Substitutions in a minibinder against triosephosphate isomerase

The target was a eukaryotic triosephosphate isomerase: MGRRPIVGGNWKCNPAEISKLDGLVANINACDTSGCDVYVCPSPLHVGLVYNKFTNGACVAPQNCNFKGCGAYTGEMAVDQMVDMGMKWCLIGHSERRGEFGLPTPVESSELLATKCKYILEKGMKCIYAIGEPLPIREKGIDAVLAYCVEQLTPFKDILDPETVVLAYEPVWSIGTGVTATPEQAQETHAAIRKWISENVSPKCAEGIRIQYGGSANAKNAPELSACADVDGFLVGGASLKPEFDVDVSAKS

The starting design was a minibinder of 66 residues: SNPEREAALAALDAYSLSGGSDDDERQVAAEALKAFLEAAKKDKDLGVSPETLQLYQQIYEHLKEQ

The two are predicted to dock like this:
Amino acid sequence: MGRRPIVGGNWKCNPAEISKLDGLVANINACDTSGCDVYVCPSPLHVGLVYNKFTNGACVAPQNCNFKGCGAYTGEMAVDQMVDMGMKWCLIGHSERRGEFGLPTPVESSELLATKCKYILEKGMKCIYAIGEPLPIREKGIDAVLAYCVEQLTPFKDILDPETVVLAYEPVWSIGTGVTATPEQAQETHAAIRKWISENVSPKCAEGIRIQYGGSANAKNAPELSACADVDGFLVGGASLKPEFDVDVSAKS
Amino acid sequence: SNPEREAALAALDAYSLSGGSDDDERQVAAEALKAFLEAAKKDKDLGVSPETLQLYQQIYEHLKEQ
């Protein structure tokens, strides 16, 4: 019995106009979710507009959360609010929030993300945790790539659990560019991460935890990536805004 | 510090932030990657490994063909 595939669509900060949301919801509802868990990450302003619009078992995973619950945290989305709305997943740790692109916005550390994850799990939700290396690290080879990802995972050693945490491996150099890891690169990196989990968390966690590939996965390249034994699905960016997203959902089945 | 490499990384970041839809930024990134690849092949004293050349070539070919 293998791991059940999981595919997510990260809408990032899109679309600009709420009039476009019905079409995006329709694209998700057209997916066959019988063999695959499906989540969508709407822009924060759109979460309340779409959270209850999916009819096929797809669900919403907000793109971030607060490190604690409700309170004097102006601007935050609390996990408590997500639970009240019936949400089951939250995405944290996307590279756009970690300083990987030199944006002038605050940088989230792996320690902060572990604090967020603990709170997500404590409130009964599940976590998608994004990891991945920038191009200068990839240049140094797989050992350096693994070391970088291990730094991102080390605060999670006592948190990782195959039932409640999904990892999304997104090499930074592939995000938003159309450039993907080759199947060999993706398999090698996913297997190295799983091996580290086996040795440092437990063999059972490593066997059960799902590791998604992100970074320009789309309908064209998903079939070849899905053949990788250690790729358990995809976190899809721009392609998730398109009707062809159903191909990404079906690629592993 | 290799200025062609730094220019290629900056251009690739700009294209990535556009969501892969800005054709001008894609072309700037492709040209910067080409310039780095050419500089690295001509000047072995830059210390660029064959593995790094392969990686940047892979990215360049992707950007060039779009």

All structures and binding effects described here were computed, and none was measured.

The first mutant, S16->G + G19->D, outperformed the starting design in silico. The start could not be placed reliably on the target, whereas the mutant could. Binder D19, in a loop, formed a salt bridge with target K12, and G16, in helix 1, lay lightly against target loop residues I175, G176 and T177. The charge pair may have anchored the binder while glycine left room for that loop, but neither substitution was tested alone. This mutant became the reference, the best design so far, on which further mutants were built and against which they were compared.

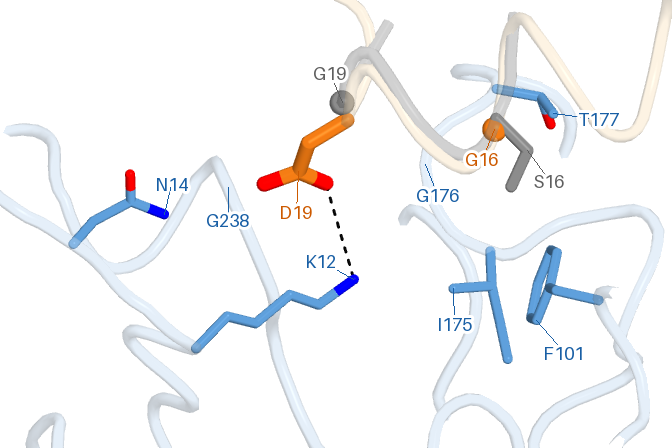
S16->G + G19->D near target K12, I175, G176 and T177, with old side chains gray, new ones orange and target residues blue. In every panel, a dashed line is a polar contact in that particular model; the text follows the consensus of the predictions, so the two can differ.

With T52->V in binder helix 3, predicted affinity increased. Both threonine and valine rested against target E139. Valine has nearly the same shape but carries a methyl in place of the hydroxyl, so it may have suited the nonpolar stem of the glutamate better. The substitution was kept.

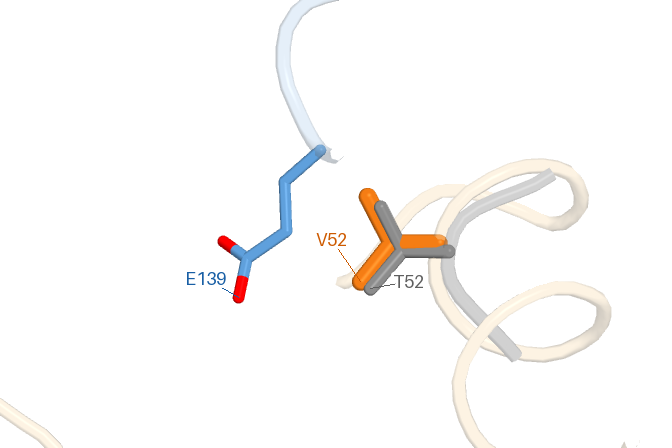
T52->V beside target E139.

Predicted affinity rose again with L9->Y + H62->Q. In binder helix 1, Y9 preserved the leucine's contacts with target L135 and P136 and also reached E139, to which it made a hydrogen bond. In helix 3, Q62 retained the histidine's contact with target V179 and its hydrogen bond to the T180 backbone, though it lay less closely against T180. Elsewhere, binder R5 settled against target E139, and binder L12 against target W173. The longer reach of tyrosine is a plausible source of the gain, but the two substitutions were not separated. Both entered the reference.

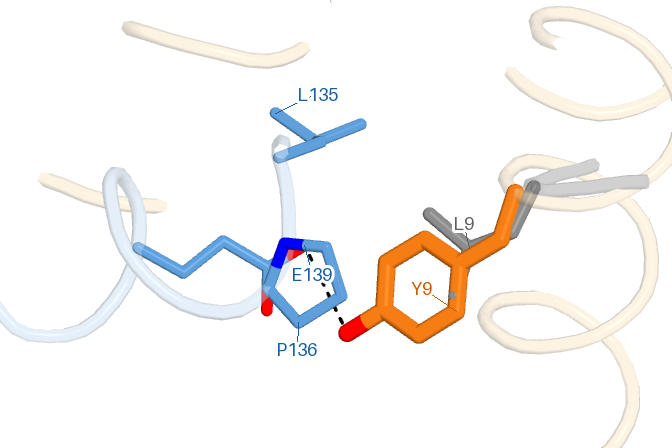
L9->Y with target L135, P136 and E139.

R5->V underperformed the reference in silico. The arginine, early in binder helix 1, had lain along target E139 and formed a salt bridge with it. Valine made no lasting contact with the target, and binder Y9 stopped resting on E139 as well. These losses may have mattered in this background, or the branched valine, a poor helix former, may have unsettled the helix. R5 stayed.

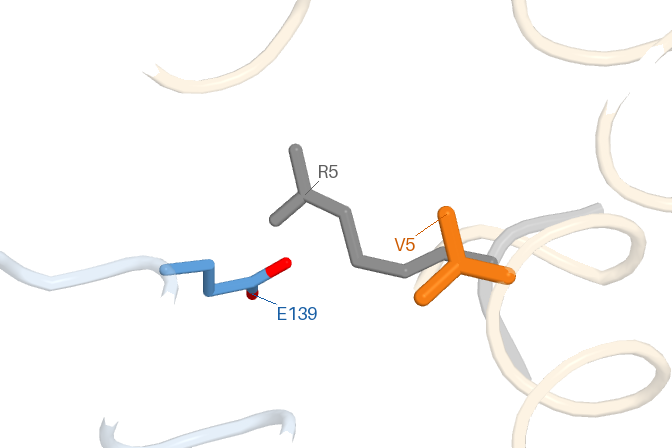
R5->V near target E139.

For D19->Q + Q66->V, predicted affinity was far lower, and the binder no longer had a dependable position on the target. Binder D19 had supplied the salt bridge to target K12, which neutral glutamine cannot reproduce. Q66, at the binder's C-terminus, had hydrogen-bonded to the backbone of target T177 and touched G178, and valine has no polar side chain to offer there. Either loss could have been responsible, and neither substitution was kept.

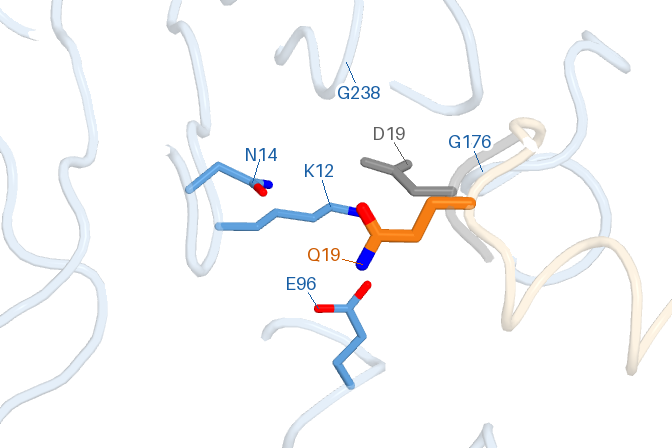
D19->Q with target K12, N14 and G176.

D13->M + L33->F raised predicted affinity. The aspartate in binder helix 1 had only grazed target E100 and F101, whereas methionine fitted against F101, V172 and W173. A flexible, nonpolar side chain probably suited this hydrophobic patch better than a charge near E100 did. In helix 2, F33 reached target L135, where leucine had made no consistent contact. Binder Q62 gained a further hydrogen bond to target T180, and Q66 one to the backbone of target G178, while binder Y9 lost both its hydrogen bond and its packing with target E139. The pair was carried forward, with each one's share of the gain unresolved.

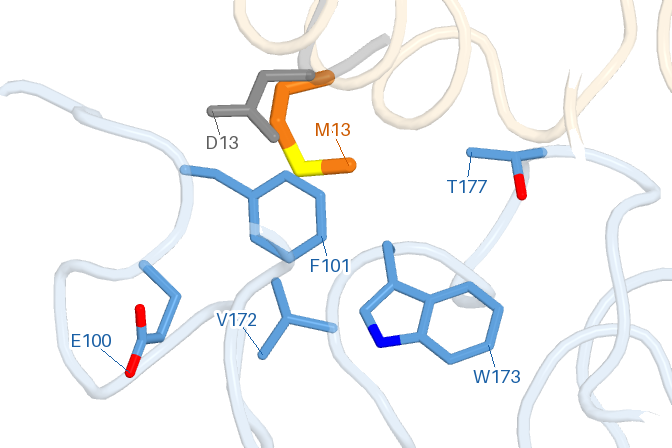
D13->M with target E100, F101, V172 and W173.

The triple mutant R5->A + A14->R + E51->S outperformed the reference in silico. Binder position 5 gave up its salt bridge with target E139, which alanine only brushed. Positions 14 in helix 1 and 51 in helix 3 stayed clear of the target before and after, so the contacts do not explain the gain. Alanine favors helices more than valine does, which might account for the contrast with R5->V, but the background and accompanying substitutions also differed. The salt bridge was evidently dispensable in this combination, and all three substitutions were adopted.

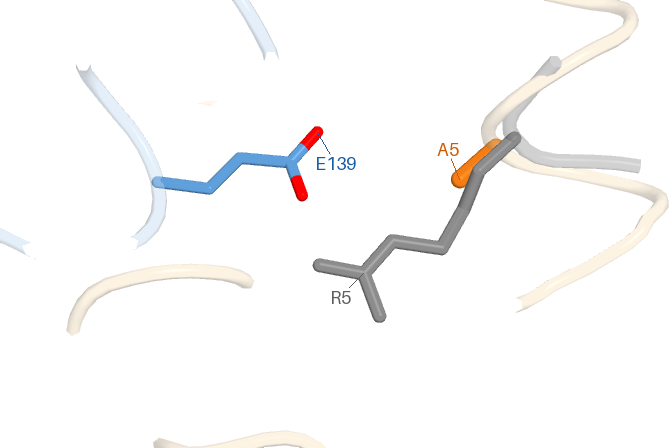
R5->A near target E139.

L17->Q left predicted affinity essentially unchanged. The leucine, in binder helix 1, had nestled against target F101 and L103, and glutamine met both only lightly. This suggests that close hydrophobic contact at this position contributed little on balance. The reference kept L17.

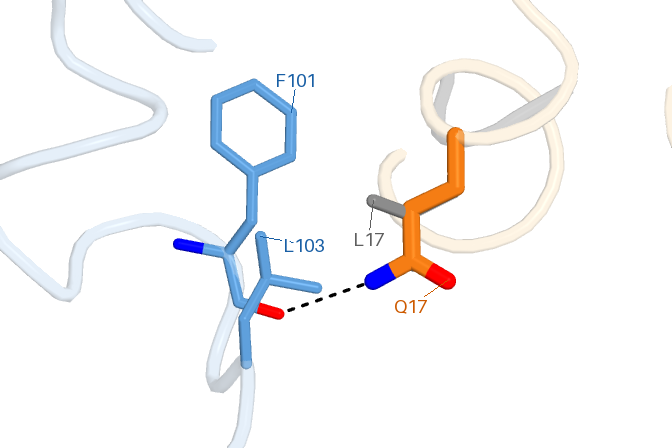
L17->Q with target F101 and L103.

L17->Q + E61->D also performed about as well as the reference in silico. Binder Q17 again skimmed target F101 and L103. Position 61, in helix 3, did not engage the target with either acid, so shortening it removed no interaction. The mutant was set aside.

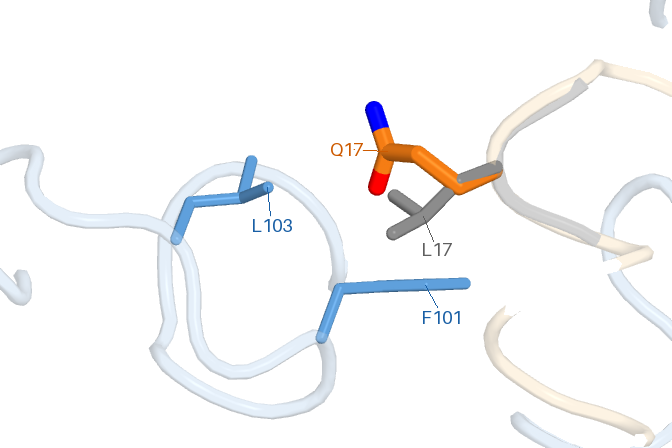
L17->Q, from the mutant with E61->D, beside target F101 and L103.

With L17->Q + K41->R, predicted affinity held about level. The contact of binder position 17 with target F101 and L103 loosened as before. The exchange in helix 2 conserved a positive charge at a position that made no regular contact with the target. Neither substitution was retained.

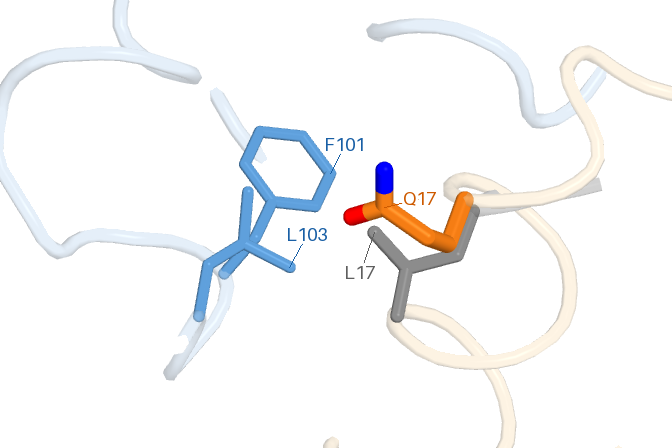
L17->Q, from the mutant with K41->R, beside target F101 and L103.

K44->P made no appreciable difference to predicted affinity. Neither lysine nor proline engaged the target from this binder loop, and a loop can often accommodate proline's restricted backbone. The reference was unchanged.

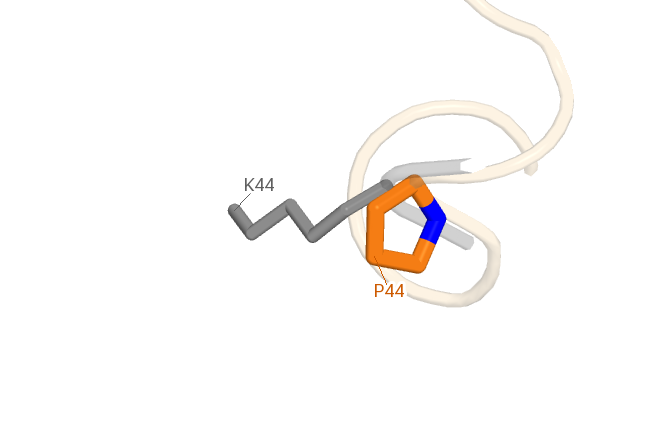
K44->P, with no target residue close enough to be drawn.

Predicted affinity decreased sharply with A5->P + G16->D + Q58->N, and no reliable binding arrangement was found. In the reference, binder A5 had been at the fringe of target E139, and G16 had lain beside target I175, G176 and T177. Q58, in helix 3, had hydrogen-bonded to target Q185 and the T180 backbone while resting on T182. Proline could have disturbed helix 1, aspartate could have crowded the target loop, and asparagine could have been too short for those bonds. The causes could not be separated, and the mutant was dropped.

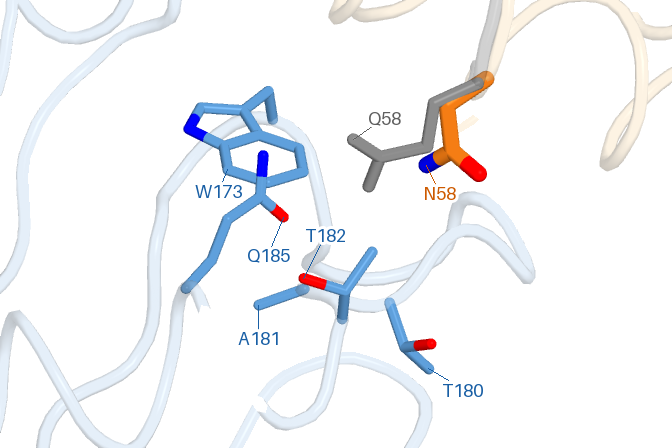
Q58->N, laid onto the reference's pose, with target T180, T182 and Q185.

L17->Q + E31->Q was on a par with the reference in silico. This time binder Q17 stayed against target L103 but lost the leucine's contact with F101. Position 31, in helix 2, was out of contact with the target whether charged or neutral. The pair was not taken forward.

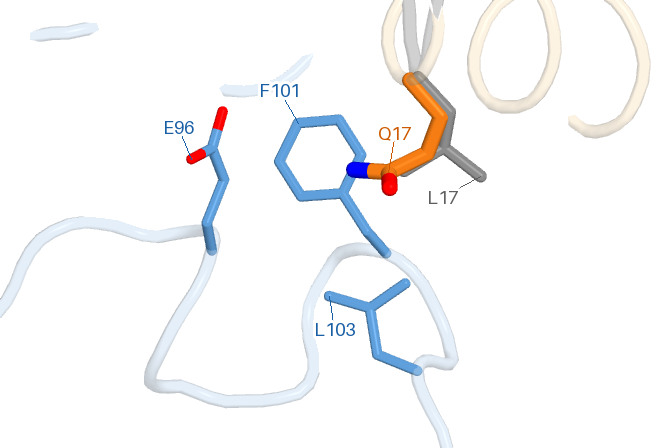
L17->Q, from the mutant with E31->Q, near target F101 and L103.

L12->R + L63->P + Q66->L underperformed by a wide margin in silico, and the binder's placement became uncertain. Binder L12 had lain against target W173 and T177, L63 had covered target V179, and Q66 had hydrogen-bonded to the backbone of target T177 and G178. The mutant put a charge at a largely nonpolar contact, a proline in helix 3 and a nonpolar side chain in place of a polar one. Any of these might have weakened the hold on this stretch of the target, and all were discarded.

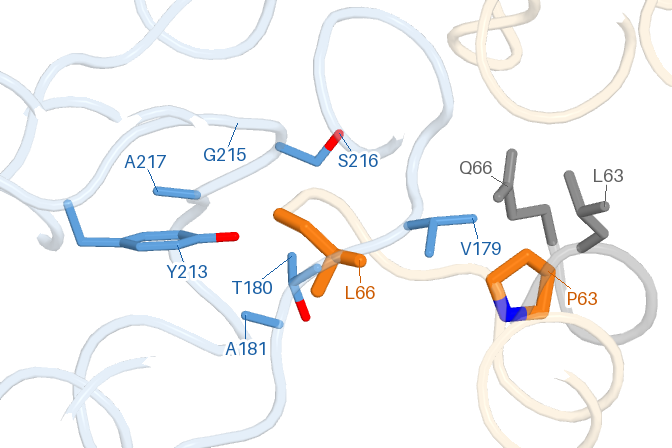
L63->P + Q66->L, laid onto the reference's pose, near target V179, T180 and A181.

Predicted affinity was about the same for L17->Q + E65->A as for the reference. Binder Q17 once more made only glancing contact with target F101 and L103. Position 65, late in helix 3, had no persistent partner on the target as either residue. The reference stood.

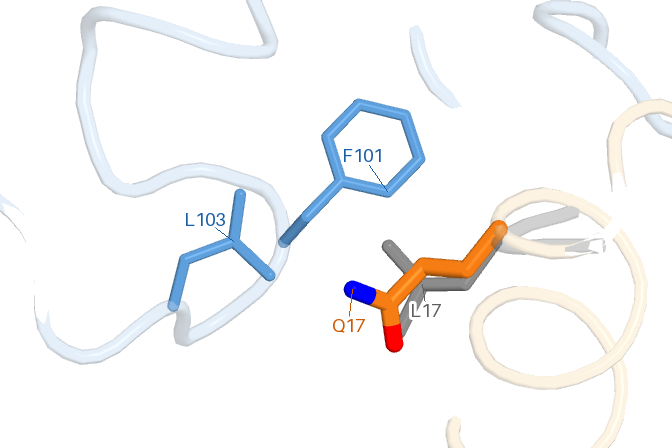
L17->Q, from the mutant with E65->A, beside target F101 and L103.

L17->D + L63->I lowered predicted affinity greatly. Binder D17 made only faint contact with target F101 and L103, I63 drew back from target V179, and binder Y9 lost its contact with target W173. Glutamine had loosened position 17 just as much without penalty, so that loosening alone is an unlikely cause. A negative charge beside nonpolar residues, the poorer fit of isoleucine on V179, or both may have been responsible. Both leucines stayed.

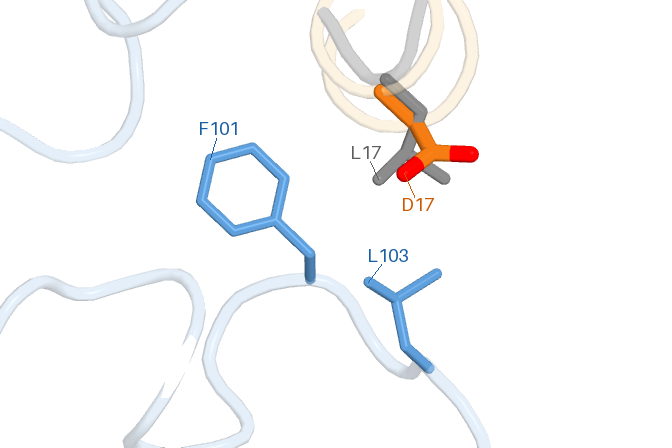
L17->D with target F101 and L103.

With L55->F + Q58->N, both in binder helix 3, predicted affinity decreased. F55 kept the leucine's contacts with target L135 and R138 but exchanged E139 for W173, and binder I59 lost contact with target L135. N58 only grazed target T180 and T182, without the glutamine's hydrogen bonds to the T180 backbone and Q185. The shorter amide probably could not span the gap, though the bulkier ring may also have shifted the helix. Neither was kept.

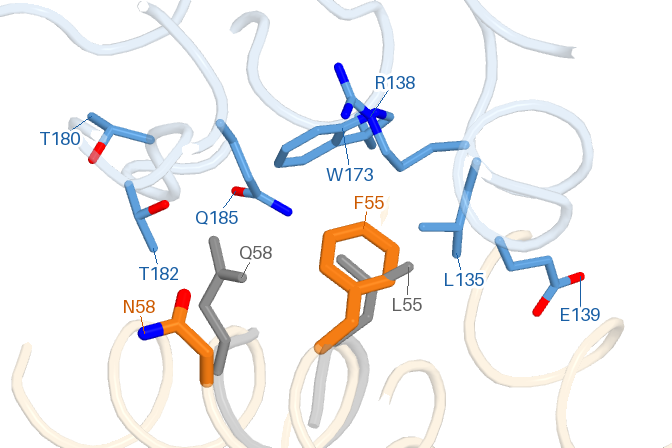
L55->F + Q58->N with target L135, R138, E139, W173, T180, T182 and Q185.

L53->I matched the reference in silico, with no clear gain or loss. Although it lies in binder helix 3, this position made no sustained contact with the target as either isomer. L53 was retained.

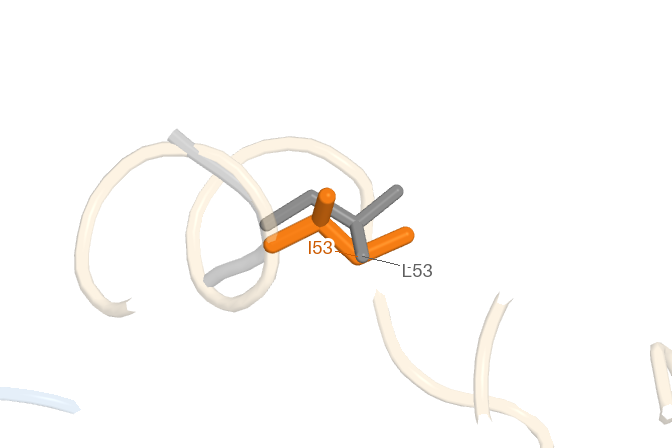
L53->I, with no target residue near enough to be shown.

The best design overall was the reference established by R5->A + A14->R + E51->S, which also carried L9->Y, D13->M, S16->G, G19->D, L33->F, T52->V and H62->Q. It far outperformed the start in silico, and its interface was predicted with confidence.

Its sequence was: SNPEAEAAYAALMRYGLSDGSDDDERQVAAEAFKAFLEAAKKDKDLGVSPSVLQLYQQIYEQLKEQ

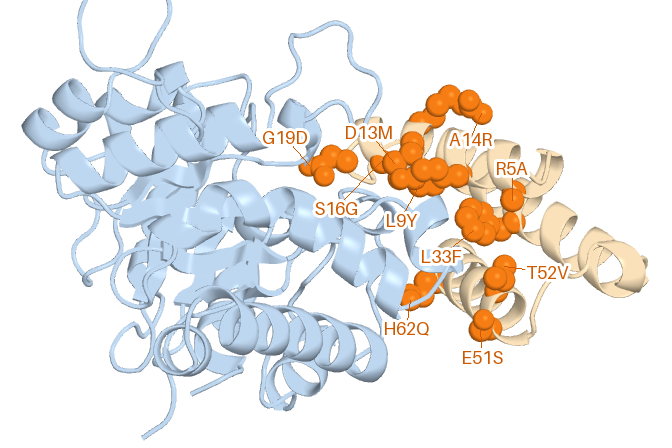
The final complex, with the target pale blue, the binder pale orange and side chains that differ from the start as orange spheres.

On this target, the predictions favored a hydrophobic center flanked by polar anchors. Nonpolar or aromatic side chains at binder Y9, L12, M13, F33, L55 and I59 together covered target L135, W173 and their neighbors, with M13 extending to F101 and V172. Binder I59 and L63 covered target V179. Beside target E139, valine was preferred to threonine at binder position 52, and binder Y56 provided a hydrogen bond.

The favored polar anchors were an acid at binder position 19 for target K12 and full-length glutamines at 58, 62 and 66 for the backbone of target T177, G178 and T180, with Q58 also reaching Q185. Binder G16 and Y15 lay along the same target loop, and binder G20 made a backbone hydrogen bond to target G176. Position 17 accepted leucine or glutamine, and the substitutions tried away from the interface at binder 31, 41, 44, 53, 61 and 65 brought no predicted benefit.

The predictions argued against valine at binder position 5 and, with less certainty because these came in combinations, against neutralizing D19, shortening Q58, enlarging L55, replacing L63, making Q66 nonpolar, putting proline in the helices, or adding charge at 12, 16 or 17.